Scientist: The target is a phage protein with this sequence: MNKEELLEYIDNNSNAVANFKDKVRADQQVKNKKRQSAKRWIDARIGRQVDKFTDQFIGNIYDKLARAIKANNHTPKEKWIKFIEENELLDDLEESVSMIDFEEE

The starting binder is a nanobody (VHH), with residues numbered sequentially along the chain: QWQLVESGGGLVQAGGSLRLSCTASGFTLLFRDVGWYRQTAGNEREWVAFISDGGSTKYADSVKGRFTISRDNAKNTVYLQMNSLKPEDTAVYYCATDDFPLPGIMEYWGQGTPVTVSS

Structure prediction before any mutation:
């Protein structure tokens, strides 16, 4: 399983990715309102920033999962899914996303 | 409810041992870094030990060789084994975890467990 497949799996089987994107967008919109009027970002640039944060989010999860299951390029997708399901990681991920506070540091 | 709970503190004579536990409820520690900190009255919290989600460990110089941090992901628990305790180890001990999936900042703290080492 690669990063794109992992993102698709999480997005199809939980609200974690959608909720994370919503939180990042809201945070970015608040920060954008604090910019000087001439330096404000258009919505498309905020969208690209949301995509950047989402890529980092998935990258972090991917790296942790790959390490936990000792994955290599030949590890079947079923091993990734089994580990995720056995540890209830999607439920935990949704809860963890709900607790994110971007205004700290 | 999302909580970290420390346990295992108490009164022990110098040279003795205690094992502290930090158990998460409502969420998993599986992907989270965990740190142990300690605090005496009127002072800032002092870092003691760290374990990454992958099991890498680090220790403050004052505890190296005496304290061992470990994790048991199946029990959703991180431990601090404290050996050869000294009176200067007397403090309230706290565990803390990062705000997964955002790395690097200990955002969530337990209530603390007091440890007293008598001479």
């Amino acid at each position: 399983m690669n990063k794109e497949e992992l993102l698709e799996y999480i997005d199809n089987n939980s609200n974690a990715v959608a909720n994370f994107k919503d939180k990042v967008r809201a945070d970015q919109q608040v920060k954008n309102k604090k910019r000087q009027s001439a330096k404000r970002w258009i919505d498309a640039r905020i969208g690209r920033q949301v995509d950047k944060f989402t890529d980092q989010f998935i990258g972090n999860i991917y790296d942790k999962l790959a390490r936990a299951i000792k994955a290599n390029n030949h590890t079947p997708k079923e091993k990734w899914i089994k580990f995720i399901e056995e540890n209830e990681l999607l439920d935990d991920l949704e809860e963890s996303v709900s607790m994110i506070d971007f205004e700290e540091e | 409810q999302w909580q970290l709970v420390e346990s295992g503190g108490g009164l022990v004579q110098a040279g003795g041992s205690l094992r502290l536990s930090c158990t998460a409820s409502g969420f998993t520690l599986l992907f989270r870094d965990v740190g142990w900190y300690r605090q005496t009255a009127g002072n800032e919290r002092e870092w003691v030990a760290f374990i990454s989600d992958g099991g890498s460990t680090k220790y403050a110089d004052s505890v190296k060789g005496r304290f061992t941090i470990s994790r048991d992901n199946a029990k959703n628990t991180v431990y601090l084994q404290m050996n050869s305790l000294k009176p200067e180890d007397t403090a309230v001990y706290y565990c803390a975890t990062d705000d997964f999936p955002l790395p690097g900042i200990m955002e969530y703290w337990g209530q603390g467990t007091p440890v007293t080492v008598s001479s």

Colleague: All structures and binding outcomes here are computed by a prediction model rather than measured.

Scientist: The first round makes F31R/G54E, in the binder's CDR1 and CDR2 loops. What do the old residues touch, and what happens?

Colleague: The starting design has no reliable placement on the target, so their contacts are unknown. The pair is predicted to weaken binding. The variant cannot be placed either, which leaves the decline unexplained, and the start remains the parent sequence.

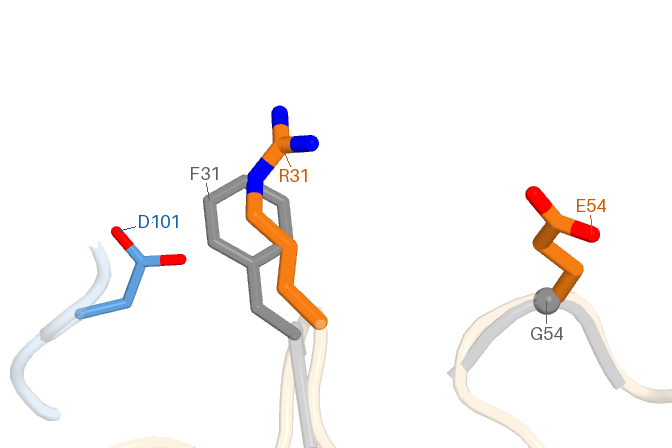
F31R/G54E is shown near target D101, with the old binder laid onto the new pose, old side chains in gray, new ones in orange and the target residue in blue. Only one of the repeated predictions is pictured each time, with dashes for its possible hydrogen bonds; a bond that most other predictions lack is treated as absent in the text.

Scientist: What about M106N in CDR3, where the methionine's contacts are likewise unknown?

Colleague: The modelled interface improves greatly, and M106N joins the parent sequence. The binder now adopts a defined pose, with N106 hydrogen-bonding to the backbone of target S96. Asparagine has a polar amide that methionine lacks, and this bond may help anchor the loop.

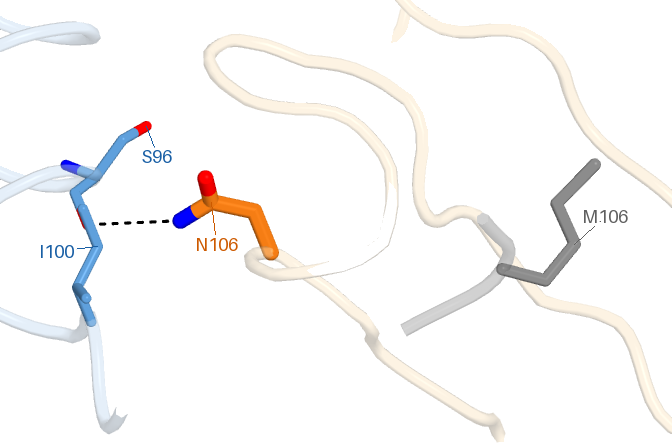
M106N is shown with target S96 and I100, with the old binder laid onto the new pose.

Scientist: Next is F27H/P103S. Where do those residues sit?

Colleague: F27 in CDR1 only grazes target D92, while P103 in CDR3 rests against target N60. Predicted binding weakens sharply. H27 hydrogen-bonds to target D92 and packs against it and E95, but S103 makes no lasting contact. Although binder N106 gains a hydrogen bond to the backbone of target D101, binder D33 and D99 lose their salt bridges to target K64, and D99 loses its backbone bond to target N60. Removing the rigid proline may loosen CDR3, though neither mutation is tested alone.

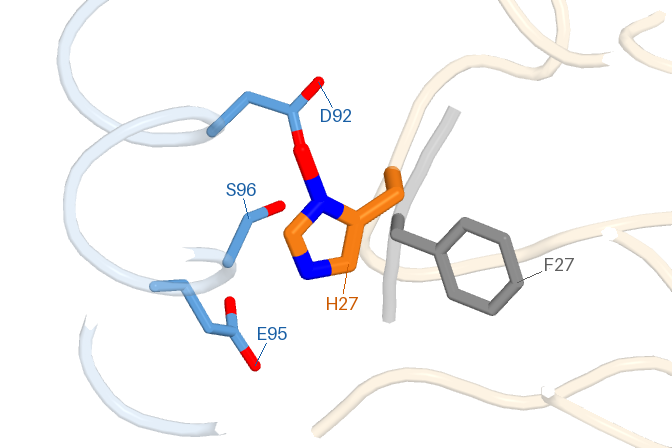
F27H is shown with target D92, E95 and S96.

Scientist: How does the parent sequence respond to D53Y/I105W?

Colleague: D53 in CDR2 forms salt bridges with target K64 and R67, and I105 in CDR3 lies against target I100 and F102. With both replaced, the modelled interface deteriorates severely, leaving no dependable pose. The lost negative charge, the bulk of tryptophan, or both could be responsible.

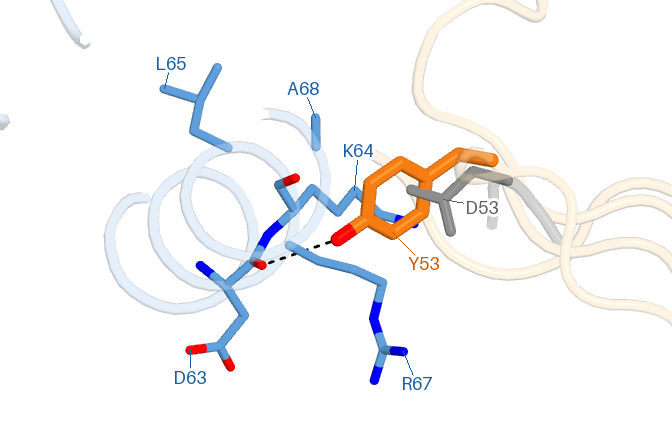
D53Y is shown among target D63, K64, L65, R67 and A68.

Scientist: And T28I/N106A?

Colleague: T28 in CDR1 brushes target D92, and N106 has its hydrogen bond to the backbone of target S96. This pair is predicted to weaken binding greatly, and the binder's position becomes uncertain. Alanine, like the original methionine, cannot donate that side-chain bond. That fits an anchoring role for asparagine, although T28I may contribute.

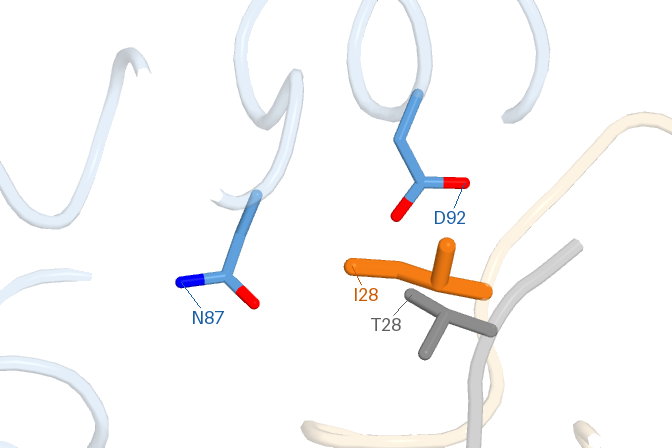
T28I is shown beside target N87 and D92.

Scientist: What does Y108D do on its own?

Colleague: Y108, at the end of CDR3, leans on target M99. The mutation brings a large drop in predicted binding, and no clear pose remains. An aromatic ring offers methionine a broad, mostly nonpolar face, which a short, charged aspartate probably cannot replace.

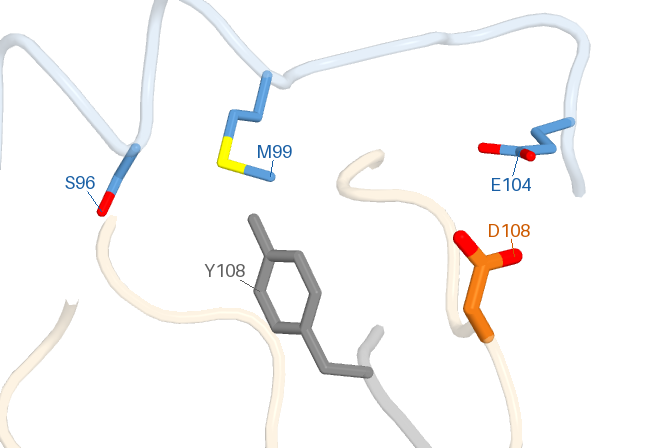
Y108D is shown with target S96, M99 and E104, with the variant laid onto the earlier design's pose.

Scientist: The next round combines P101F/I105K, both in CDR3.

Colleague: P101 nestles against target F57, I61, L93 and S96, and its backbone hydrogen-bonds to target N60. I105 contacts target I100 and F102. Here the modelled interface deteriorates badly, and the binder cannot be placed with confidence. Phenylalanine may be too large for the proline's niche, while lysine brings charge to a hydrophobic patch. This round cannot separate those effects.

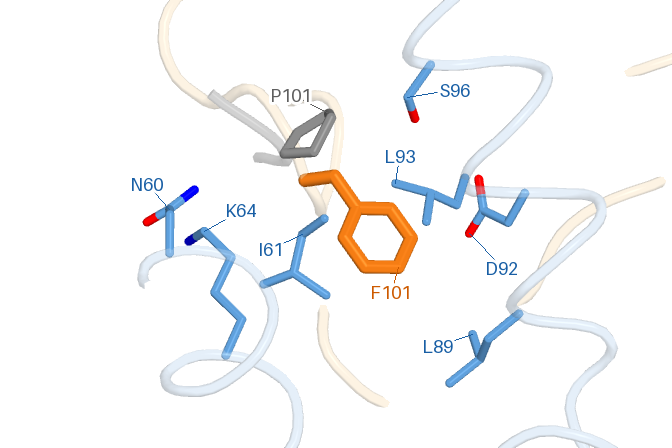
P101F is shown with surrounding target residues, including N60, I61, L93 and S96.

Scientist: What happens with R32N/P101T?

Colleague: R32 in CDR1 makes a salt bridge with target D92 and a hydrogen bond to target S96, while P101 occupies the niche just described. Binding is predicted to be far weaker, with no trustworthy pose. Asparagine lacks arginine's charge and reach, and threonine lacks proline's ring, so either could account for it.

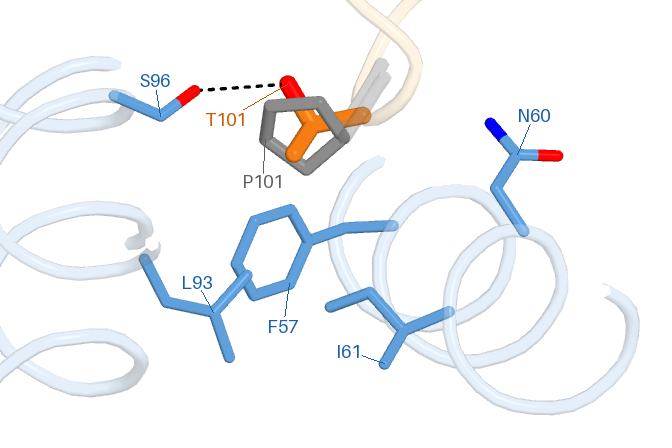
P101T is shown with target F57, N60, I61, L93 and S96.

Scientist: And the adjacent mutations F100W/P101A?

Colleague: Binder F100 sits beside that proline and presses against target I61, K64, L89 and L93. The modelled interface deteriorates greatly, and no settled arrangement emerges. A larger ring may crowd the target's helices while alanine underfills the neighboring space, but the pair alone does not tell us which matters.

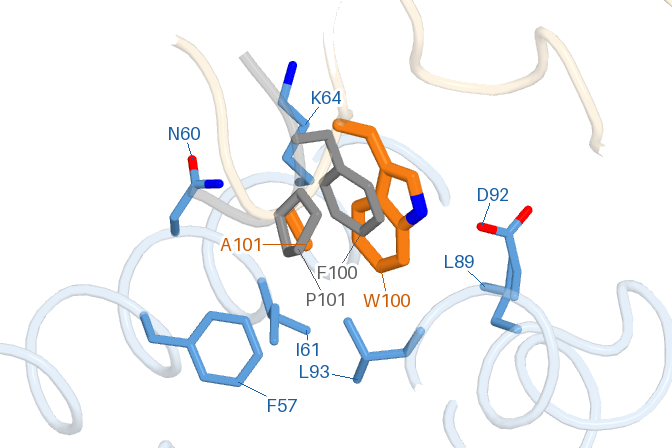
F100W/P101A is shown with target residues including F57, I61, K64, L89 and L93.

Scientist: What about P101A by itself, at that same contact with target F57, I61, L93 and S96?

Colleague: It is predicted to weaken binding, though a pose survives. A101 keeps target F57 and I61 and the backbone bond to N60, but loses L93 and S96. Other contacts shift too: binder R32 loses its hydrogen bond to target S96, for example, while binder D99 gains one. Proline probably fills the niche better and stiffens the loop. The milder decline suggests that F100W added to the damage in the previous round.

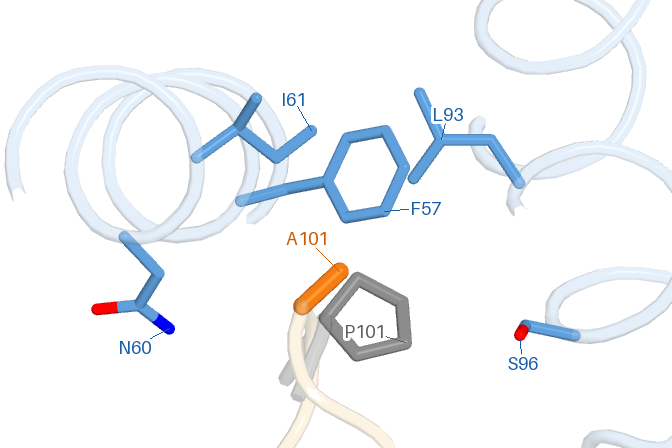
P101A is shown with target F57, N60, I61, L93 and S96.

Scientist: Next, D53K changes the residue that pairs with target K64 and R67.

Colleague: Predicted binding falls steeply, and the binder no longer has a convincing position. The likely reason is charge reversal, which removes the salt bridges and puts a positive side chain beside positive target residues.

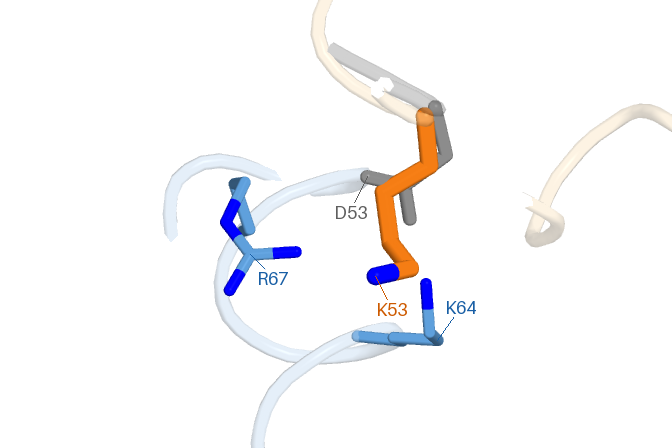
D53K is shown with target K64 and R67, with the variant laid onto the earlier design's pose.

Scientist: How does G104Y fare?

Colleague: G104 in CDR3 has no consistent contact with the target. The modelled interface deteriorates with the mutation. Tyrosine finds no steady partner either, so contacts do not explain the result. Glycine may allow a backbone shape that tyrosine adopts less easily.

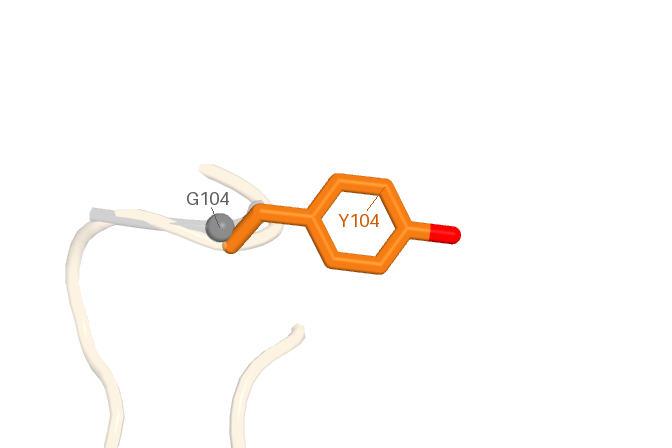
G104Y is shown with no target residue close enough to be drawn.

Scientist: What if D53S puts serine in place of the aspartate bridging target K64 and R67?

Colleague: That is predicted to weaken binding severely, leaving the pose unresolved. Serine is small and neutral, so neither bulk nor repulsion is needed for a large loss here. Together with the lysine and tyrosine variants, this suggests that the negative charge itself matters.

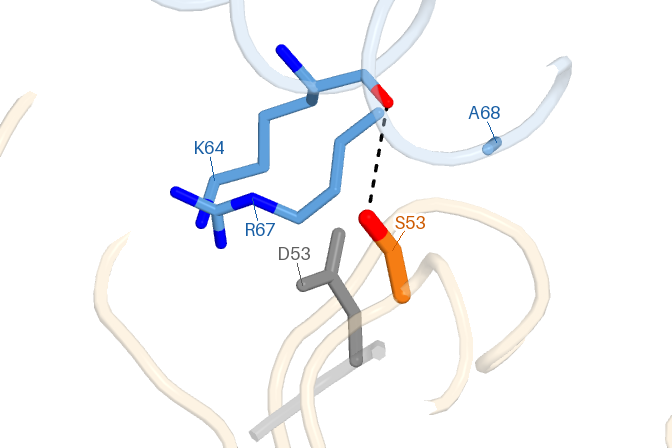
D53S is shown beside target K64, R67 and A68.

Scientist: And P101N, where the proline meets target F57, I61, L93 and S96?

Colleague: The modelled interface deteriorates sharply, with no reliable placement. A polar amide probably suits this largely hydrophobic niche poorly, and the ring's constraint is gone too. Among the replacements at this position, only small, nonpolar alanine retains a pose, although phenylalanine and threonine come with other mutations.

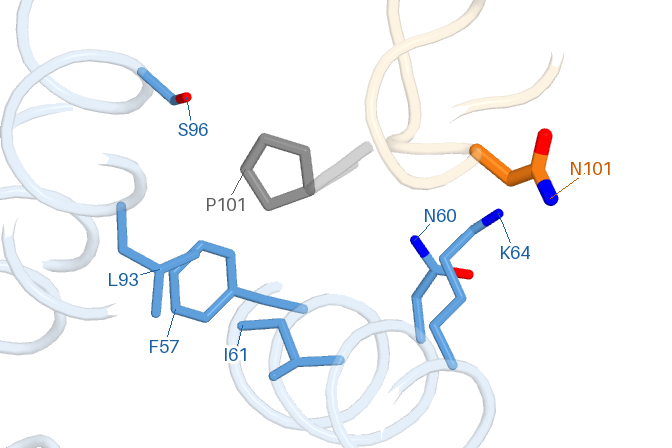
P101N is shown with target residues including F57, N60, I61 and L93, with the variant laid onto the earlier design's pose.

Scientist: What comes of D53Y/Y108V?

Colleague: In the parent sequence, D53 pairs with target K64 and R67, and Y108 covers target M99. A large loss of binding is predicted, and the pose is again uncertain. Removing the aspartate could be enough, judging by D53S, so the effect of the smaller valine remains unknown.

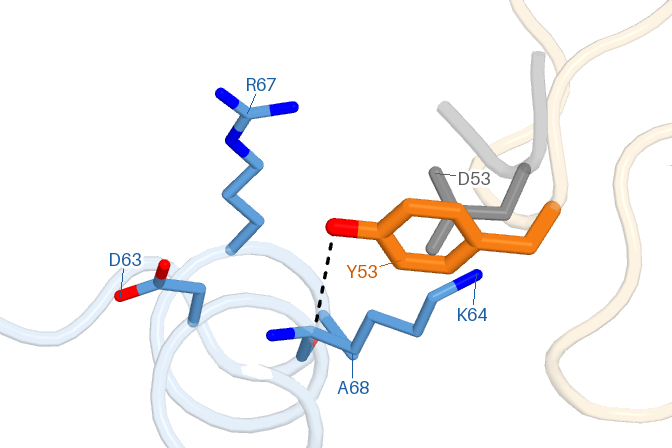
D53Y is shown with target D63, K64, R67 and A68.

Scientist: Next is D99L/I105K, in CDR3.

Colleague: Binder D99 has a salt bridge to target K64 and a backbone hydrogen bond to target N60, while I105 rests on target I100 and F102. The modelled interface deteriorates. L99 packs against target M99 instead, and K105 has no stable contact. The loop's other contacts rearrange, with binder L102 trading target F57 for I100. Both the lost salt bridge and the lost hydrophobic packing may contribute.

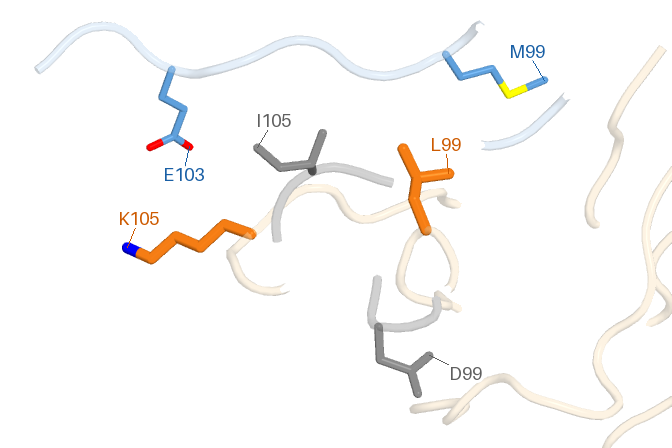
D99L/I105K is shown with target M99 and E103, with the old binder laid onto the new pose.

Scientist: And D99S alone, at that link to target K64 and N60?

Colleague: Weaker binding is predicted. S99 holds no steady contact, binder D33 loses its salt bridge to target K64, and binder P101 and P103 lose their packing against target S96 and N60, respectively. The aspartate therefore seems to help position its neighbors as well as supplying charge.

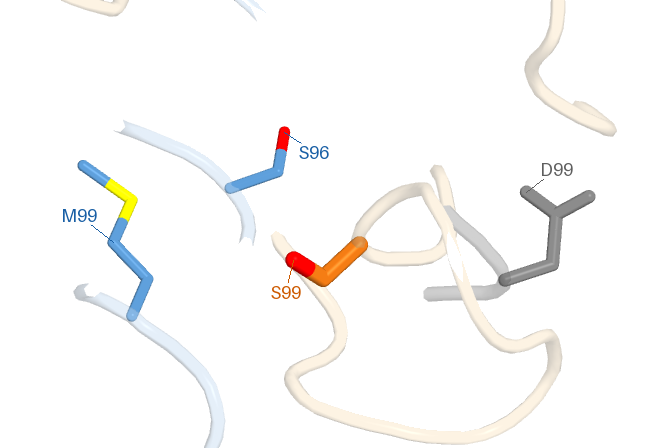
D99S is shown with target S96 and M99, with the old binder laid onto the new pose.

Scientist: What about F31L/D33E, in CDR1?

Colleague: F31 packs against target K64, L65, F83 and L89, with a backbone hydrogen bond to K64, and D33 forms a salt bridge with that same lysine. The pair is predicted to strengthen binding and enters the parent sequence. L31 keeps those contacts except F83, E33 only skims target K64, and binder F100 loses target L89. These losses do not explain the gain. Leucine might fit more comfortably, but neither mutation can be credited alone.

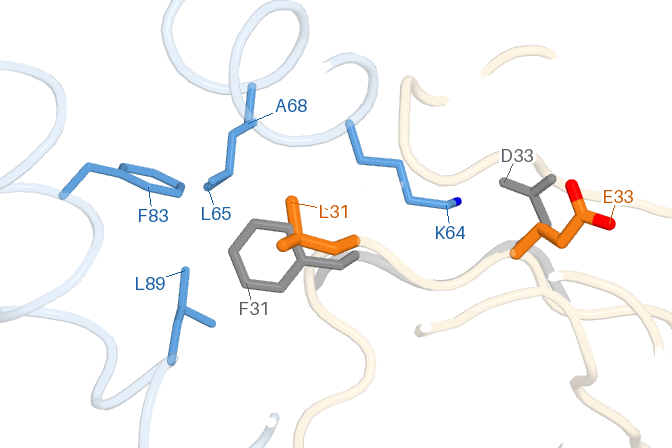
F31L/D33E is shown with target K64, L65, A68, F83 and L89.

Scientist: Which design ranks highest overall?

Colleague: The one carrying F31L/D33E/M106N. It is predicted to bind far better than the start, with moderate confidence in the modelled interface. Its sequence is: QWQLVESGGGLVQAGGSLRLSCTASGFTLLLREVGWYRQTAGNEREWVAFISDGGSTKYADSVKGRFTISRDNAKNTVYLQMNSLKPEDTAVYYCATDDFPLPGINEYWGQGTPVTVSS

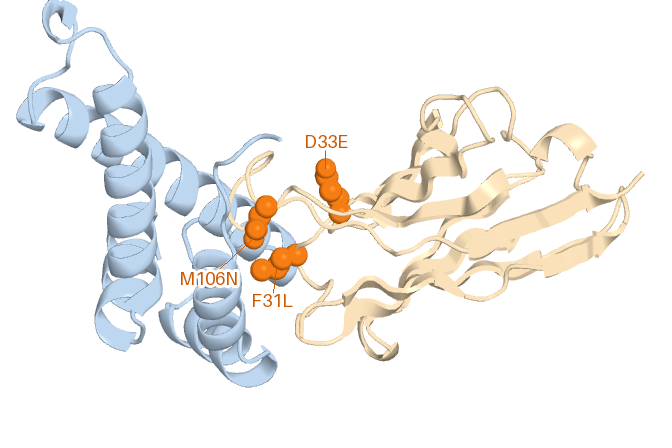
The whole final complex is shown with the target in pale blue, the binder in pale orange and the F31L/D33E/M106N side chains as orange spheres.

Scientist: So what does this target want from a binder?

Colleague: The predictions favor closely fitted hydrophobic side chains against the target's helices. Binder F100 and P101 together cover target F57, I61 and L93, while binder L31, favored together with E33, meets target L65 and L89. They also favor nonpolar I105 against target I100 and F102, and aromatic Y108 against target M99.

Around that packing, they favor matched polar groups: acidic D53 facing target K64 and R67, acidic D99 facing target K64, basic R32 facing target D92, and the amide of N106 reaching the backbone of target S96. The evidence for binder R32, F100 and I105 is less direct, since they change only in pairs.

In the binder, the predictions argue against neutralizing D53 or D99, reversing the charge at 53, adding bulk at 100, replacing P101, or putting charge at 105 or 108. They also favor keeping P103 and G104, which may shape CDR3 while touching little or none of the target.